Scientist: The target is a bacterial abasic site processing protein, or possibly one domain of it: MCGRYTLRTQLNQVLQQFAAESSSATWEPRYNIAPTQHAPVVLIEEERRVLQTMRWGLIPSWAKEASLGAKMINARGETVAEKPAFRAAFKRRRCLIPADGYYEWRRSGAKKQPYYFHQPDDQPFAMAGLWEEWTGEIKGETHPWRSFTIITTESNDQTGKIHDRMPAILTEEDWDLWLDPEFADKPRLQKMLHPLADEEYFEIDQVSTRVNSPKNDSAECVQVEEG

The starting binder is a nanobody: QVQLVESGGGLVQAGGSLRLSCAASGFDFENYTLRWYRQAPGKEREWVAAITARGGSTYYADSVKGRFTISRDNAKNTVYLQMNSLKPEDTAVYYCNVMAPYGSRGARFYWGQGTQVTVSA

Structure prediction before any mutation:
Amino acid sequence: MCGRYTLRTQLNQVLQQFAAESSSATWEPRYNIAPTQHAPVVLIEEERRVLQTMRWGLIPSWAKEASLGAKMINARGETVAEKPAFRAAFKRRRCLIPADGYYEWRRSGAKKQPYYFHQPDDQPFAMAGLWEEWTGEIKGETHPWRSFTIITTESNDQTGKIHDRMPAILTEEDWDLWLDPEFADKPRLQKMLHPLADEEYFEIDQVSTRVNSPKNDSAECVQVEEG
Amino acid sequence: QVQLVESGGGLVQAGGSLRLSCAASGFDFENYTLRWYRQAPGKEREWVAAITARGGSTYYADSVKGRFTISRDNAKNTVYLQMNSLKPEDTAVYYCNVMAPYGSRGARFYWGQGTQVTVSA
């Protein structure tokens, strides 16, 4: 389960790399983005590639309560086109989730050790996502809310040393069709959701358990721990 | 400035063929995915076909598979749609389209003005 990630890259650089315009949001570097928090998402809106912030945990449009979104932080790429929570968004509400790293925990008996996955140069990459709009009440406020989920795949051999799932990483050549709300070839879209072929894509660092608490959101979360 | 100009539409009887062309300018053509869409009167625009950068993969909507072929000539900055075995339900305005750079850092869809295809029974 992909449940923590970073976007330490400044907003201007993210916008430039993703060829997107910001509609309103400011963004400060984050080192421990967690479920239910808001984070940047890239989508097509009104014919343009835009960056918006959305709540992590997709709330299906038919949901009675926002709390259902807490169960929808990931969507398995192998079944995403068929699942009731995701199939409508898969048709027309695809997005990219910018990240410059993510965390996974390796099990060793009763202990879980966090590891940080990032490119050698810490460049941002795109996780495949879906978004949805739901109208309802969260903490006393009723209005349309936008929320997203991160699509996952099986790990490749590199990432599988730590955990059996990884985020679906989309290379730039796929972004255009993935984002196009009118591109309706389900088999082709689903085929984009494969384990990352490049087995040398990431550096994988052991980090302290400080990241386990989402309240810890500082550069110390990505600090390498050597044995 | 990005420009897309469709041509080759016309009136044809059912079972006939047409070849549409889209001449492109104002962007690095070979590095972008080109698409055909169509819109019949009173209906929503729908995707028809796509061809990826550098003449890579091609994709087709189910309604046109086996009858339509998309191709590109990167030397001429032109994308084509060969339409065979045409049916009355293929009657529509056909548009080519690209997602290309906009402003200093953004991207957007650019559309041609379209070319009318009319298939008589």

Where do they meet?

Colleague: All structures and binding outcomes here are computed, with no experimental support. Numbering sequentially along each chain, the target site includes acidic Glu47, Asp176, Asp180 and Glu182 and hydrophobic Ile44, Leu177 and Phe183. The nanobody reaches it with all three CDR loops and with framework residues Tyr37, Arg45, Trp47 and Trp111.

Scientist: Take the nanobody's mutations in turn. What does arginine in place of Tyr59 do to the strength of the complex?

Colleague: It is predicted to weaken it greatly. Tyr59, in CDR2, rests against the target's Leu177, Phe183 and Arg188. Arginine probably suits those hydrophobic and positive neighbours poorly, though the variant has no reliable pose to inspect.

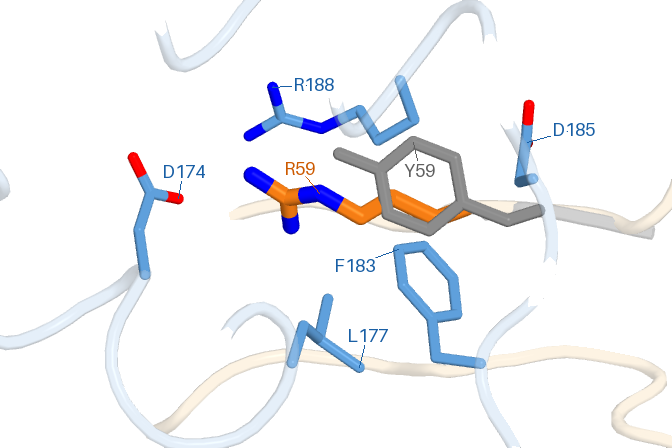
Arginine in place of Tyr59, with the old side chain gray, the new one orange and target residues, including Leu177, Phe183 and Arg188, blue. These views use one predicted model apiece and draw its polar contacts as dashes; only those that persist from model to model count as bonds in the text.

Scientist: Do asparagine in place of Arg35 and methionine in place of Phe109 together undermine the starting design?

Colleague: Yes, predicted binding is far worse. Arg35, in CDR1, forms salt bridges with the target's Asp176 and Asp180, while Phe109, in CDR3, lies against the target's Ile44, Glu47 and Asp180. No convincing complex emerges, and neither mutation can be blamed alone.

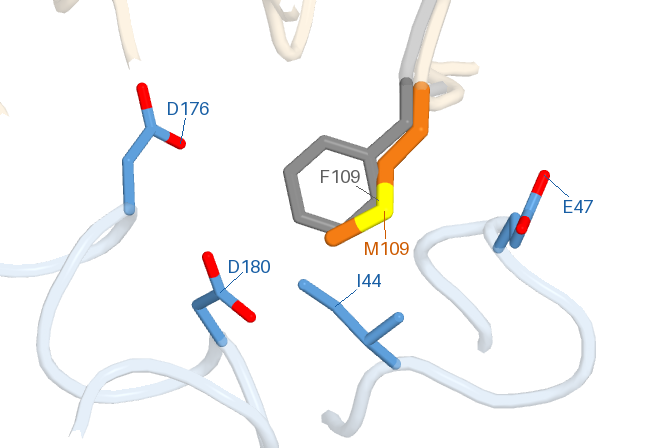
Methionine in place of Phe109, with target Ile44, Glu47 and Asp180.

Scientist: Does the variant with just leucine in place of Arg35 hold the target more tightly?

Colleague: Seemingly not; its modelled grip loosens. Both salt bridges go, as does a hydrogen bond to the backbone of target Asp176. Leucine only grazes the target's Leu177 and Asp180, suggesting that this spot needs a positive charge.

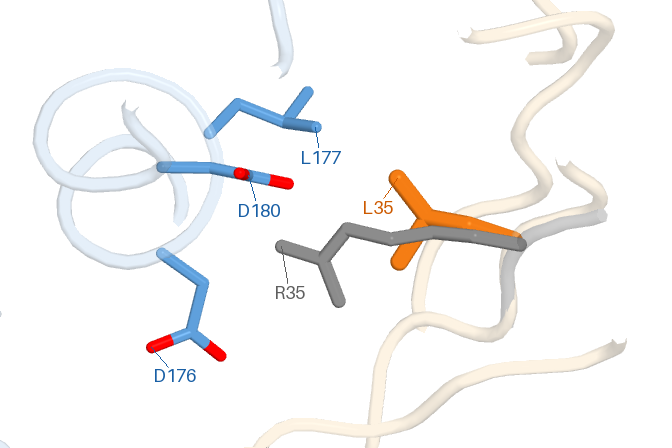
Leucine in place of Arg35, with target Asp176, Leu177 and Asp180.

Scientist: Suppose it had phenylalanine in place of Thr33 and histidine in place of Arg35. Would it be a poorer binder?

Colleague: Yes, a far poorer one by prediction, with no dependable pose. Thr33, in CDR1, sits against target Leu177. Phenylalanine might crowd that spot, and the shorter, mostly neutral histidine probably cannot replace arginine's salt bridges, but their effects cannot be separated.

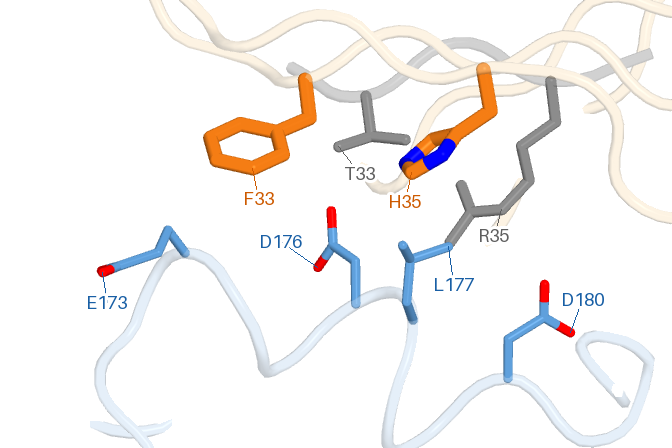
Phenylalanine in place of Thr33 and histidine in place of Arg35, with target Asp176, Leu177 and Asp180.

Scientist: What does proline in place of Gly106 do to the complex?

Colleague: It weakens the modelled binding sharply. This CDR3 glycine skims the target's Ala19, Ala20 and Glu21. Proline presses on the last two, but binder Tyr102 loses its contact with target Glu21, and binder Arg105 with target Leu15. Proline's rigidity may distort the loop.

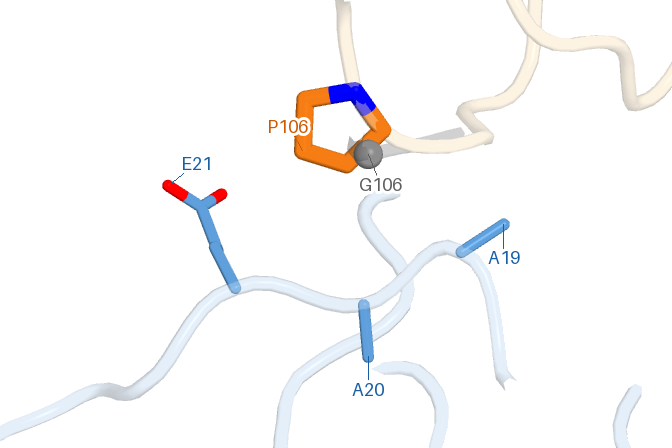
Proline in place of Gly106, with target Ala19, Ala20 and Glu21.

Scientist: Do lysine in place of Ala50 and threonine in place of Tyr59 undermine what already works?

Colleague: Yes, severely, according to the prediction. In CDR2, Ala50 just brushes target Leu177. The pair puts a long, charged side chain near that hydrophobic residue and removes tyrosine's ring. Either could matter, and there is no trustworthy pose to consult.

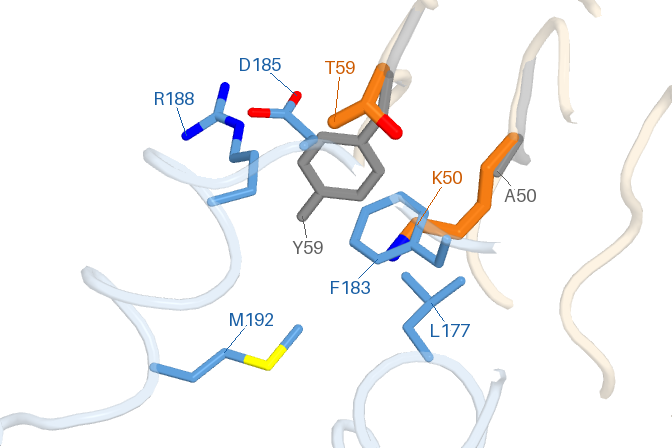
Lysine in place of Ala50 and threonine in place of Tyr59, laid onto the earlier design's pose, with target Leu177, Phe183 and Arg188.

Scientist: Does isoleucine in place of Thr52 give a tighter hold?

Colleague: Apparently not; the predicted hold is looser. Either CDR2 side chain hardly reaches target Leu177, so the effect seems indirect. Binder Arg35 loses its hydrogen bond to target Asp176, binder Arg45 its salt bridge with target Glu47, and binder Tyr59 its contact with target Phe183.

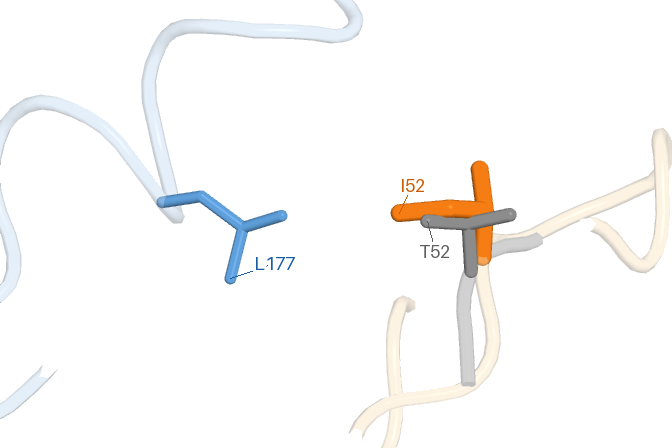
Isoleucine in place of Thr52, with target Leu177.

Scientist: With leucine in place of Met99, would the nanobody bind less well?

Colleague: Yes, that is the prediction. Both CDR3 side chains lie against the target's Ile44 and Asp176, so the contacts don't explain it. The starting sequence remains the best design so far.

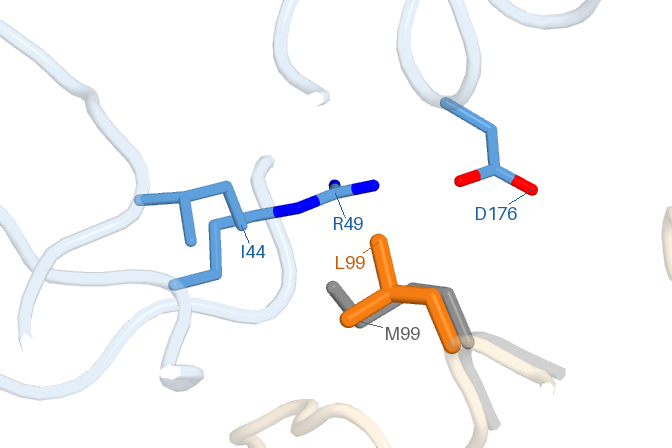
Leucine in place of Met99, with target Ile44, Arg49 and Asp176.

Scientist: How does serine in place of Pro101 affect the strength of the complex?

Colleague: It is predicted to strengthen it, and is carried forward. The CDR3 proline has no consistent target contact, and serine only grazes target Ala19. However, binder Gly106 gains a backbone hydrogen bond to target Glu21, and binder Ala107 settles against target Arg49, although binder Tyr102 and Arg105 lose some packing. Removing proline may let the loop fit better.

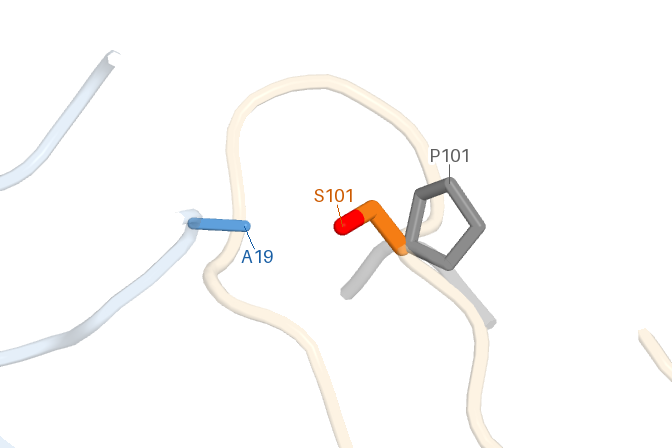
Serine in place of Pro101, with target Ala19.

Scientist: Do lysine in place of Arg35 and lysine in place of Phe109 undermine that design?

Colleague: No, they build on its predicted binding, and both stay. Lys35 keeps the salt bridges with target Asp176 and Asp180, without arginine's hydrogen bond to the backbone. Lys109 keeps the backbone pairing with target Glu47 and adds salt bridges with target Asp180 and Glu182. Positive charge plausibly suits this acidic patch, though neither mutation is tested alone.

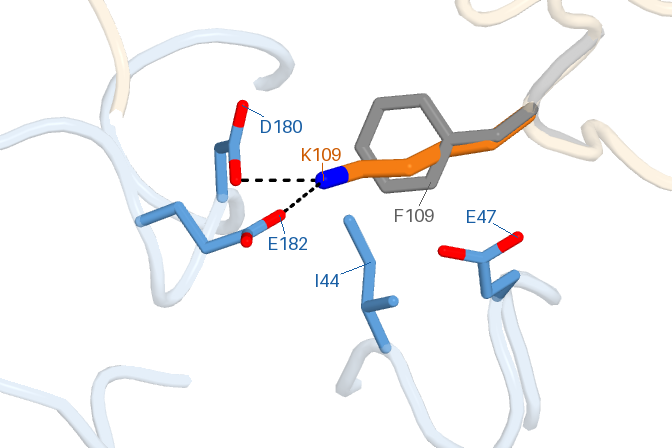
Lysine in place of Phe109, with target Glu47, Asp180 and Glu182.

Scientist: Does the variant with aspartate in place of Gly55 hold on more tightly?

Colleague: Seemingly yes; its computed binding improves, making it the best design so far. Neither residue at this CDR2 position makes steady contact with the target, and binder Arg108 loses a salt bridge with target Glu21, so the contacts leave the gain unexplained.

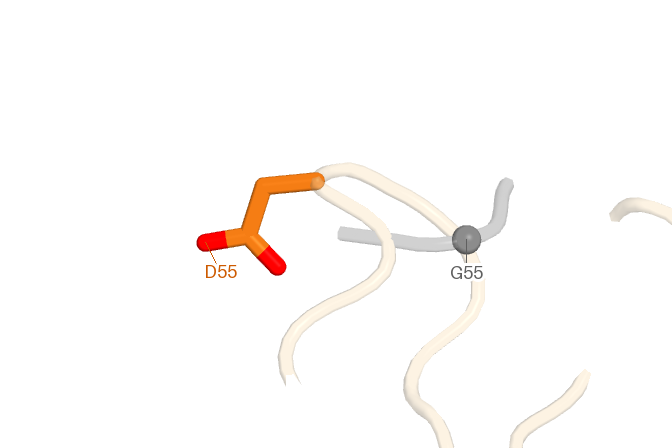
Aspartate in place of Gly55, with the old binder laid onto the new pose and no target residue close enough to draw.

Scientist: Suppose this design now had arginine in place of Tyr59. Would it become a poorer binder?

Colleague: Yes, it is expected to be much poorer. Here tyrosine lies against the target's Leu177, Phe183, Asp185 and Arg188, hydrogen bonding to the last. Arginine trades all that for a salt bridge with target Asp174, apparently too little compensation.

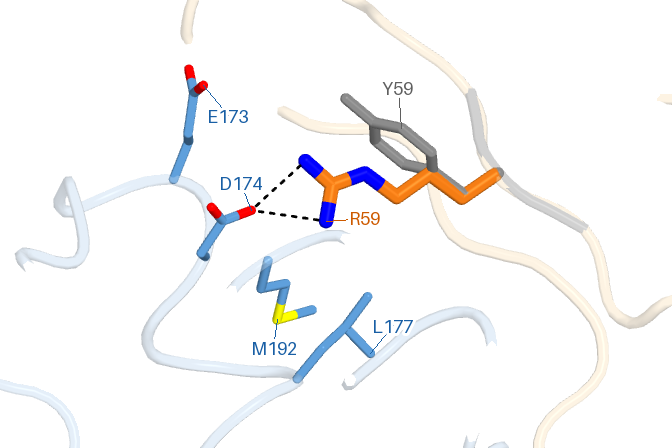
Arginine in place of Tyr59, with the old binder laid onto the new pose, and target Glu173, Asp174 and Leu177.

Scientist: What does glutamine in place of Arg105 do to binding strength?

Colleague: Nothing notable in the prediction, and it is not kept. Both CDR3 side chains only brush target Glu21, so the charge here seems to matter little.

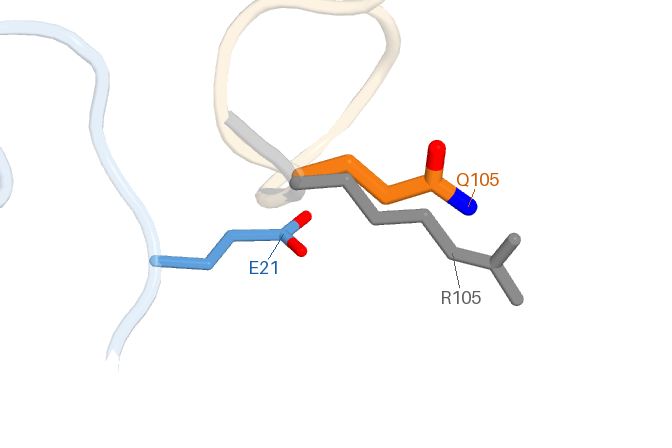
Glutamine in place of Arg105, with target Glu21.

Scientist: Does glutamine in place of Tyr59 undermine the best design so far?

Colleague: Yes, modelled binding falls steeply. Glutamine still meets target Arg188 but loses the hydrogen bond and the packing against target Leu177, Phe183 and Asp185. A flexible polar chain seems a poor substitute for the ring.

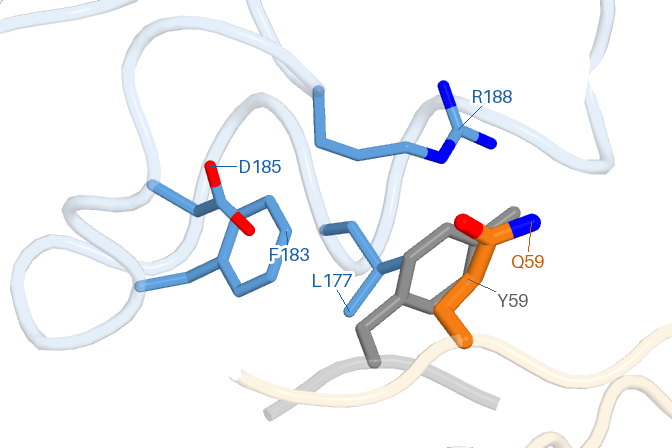
Glutamine in place of Tyr59, with target Leu177, Phe183, Asp185 and Arg188.

Scientist: Does aspartate in place of Tyr59 tighten the grip?

Colleague: Seemingly not; the predicted grip is far looser. Aspartate forms a salt bridge with target Arg188 and still touches target Phe183, but loses target Leu177 and sits near the like charge of target Asp185. Repulsion and lost packing probably outweigh the bridge.

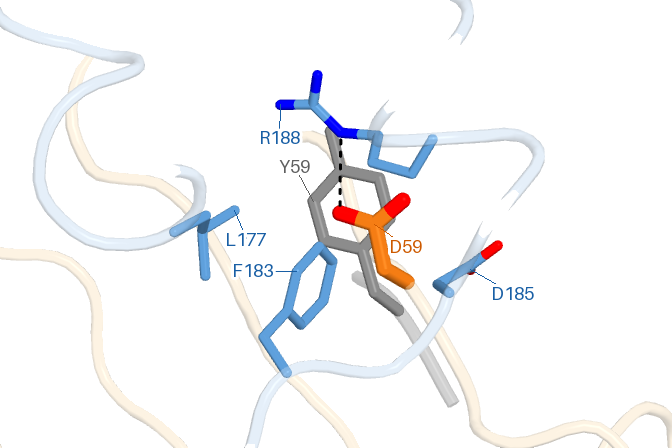
Aspartate in place of Tyr59, with target Leu177, Phe183, Asp185 and Arg188.

Scientist: Which design is best overall?

Colleague: The one with Lys35, Asp55, Ser101 and Lys109, which has a confidently modelled interface and far better predicted binding than the start: QVQLVESGGGLVQAGGSLRLSCAASGFDFENYTLKWYRQAPGKEREWVAAITARDGSTYYADSVKGRFTISRDNAKNTVYLQMNSLKPEDTAVYYCNVMASYGSRGARKYWGQGTQVTVSA

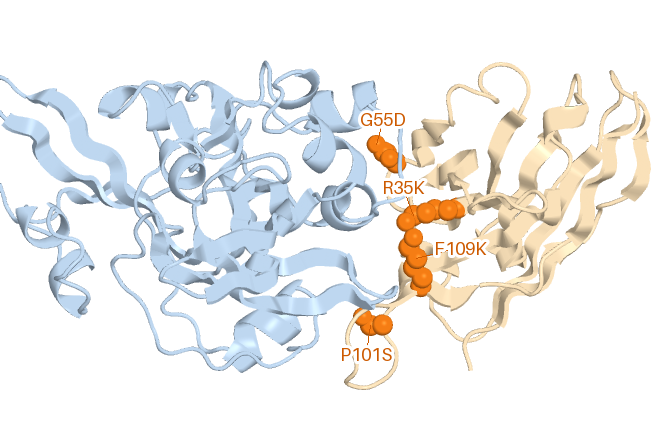
The final complex, with the target pale blue, the binder pale orange and side chains that differ from the start as orange spheres.

Scientist: So what does this target want from a binder?

Colleague: The predictions favor positive side chains at binder positions 35 and 109, facing the target's Asp176, Asp180 and Glu182, and tyrosine at binder position 59, spanning the target's Leu177, Phe183 and Arg188. The binder's Tyr37, Arg45, Trp47 and Trp111 also support the interface, though none is varied. In CDR3 they favor methionine at 99, serine at 101 and glycine at 106, with the loop's backbone hydrogen bonding to the target. Aspartate at binder position 55 is preferred for unclear reasons. They argue against giving the binder proline at 101 or 106, isoleucine at 52, leucine at 99, a neutral residue at 35, or a charged or smaller polar side chain in place of Tyr59.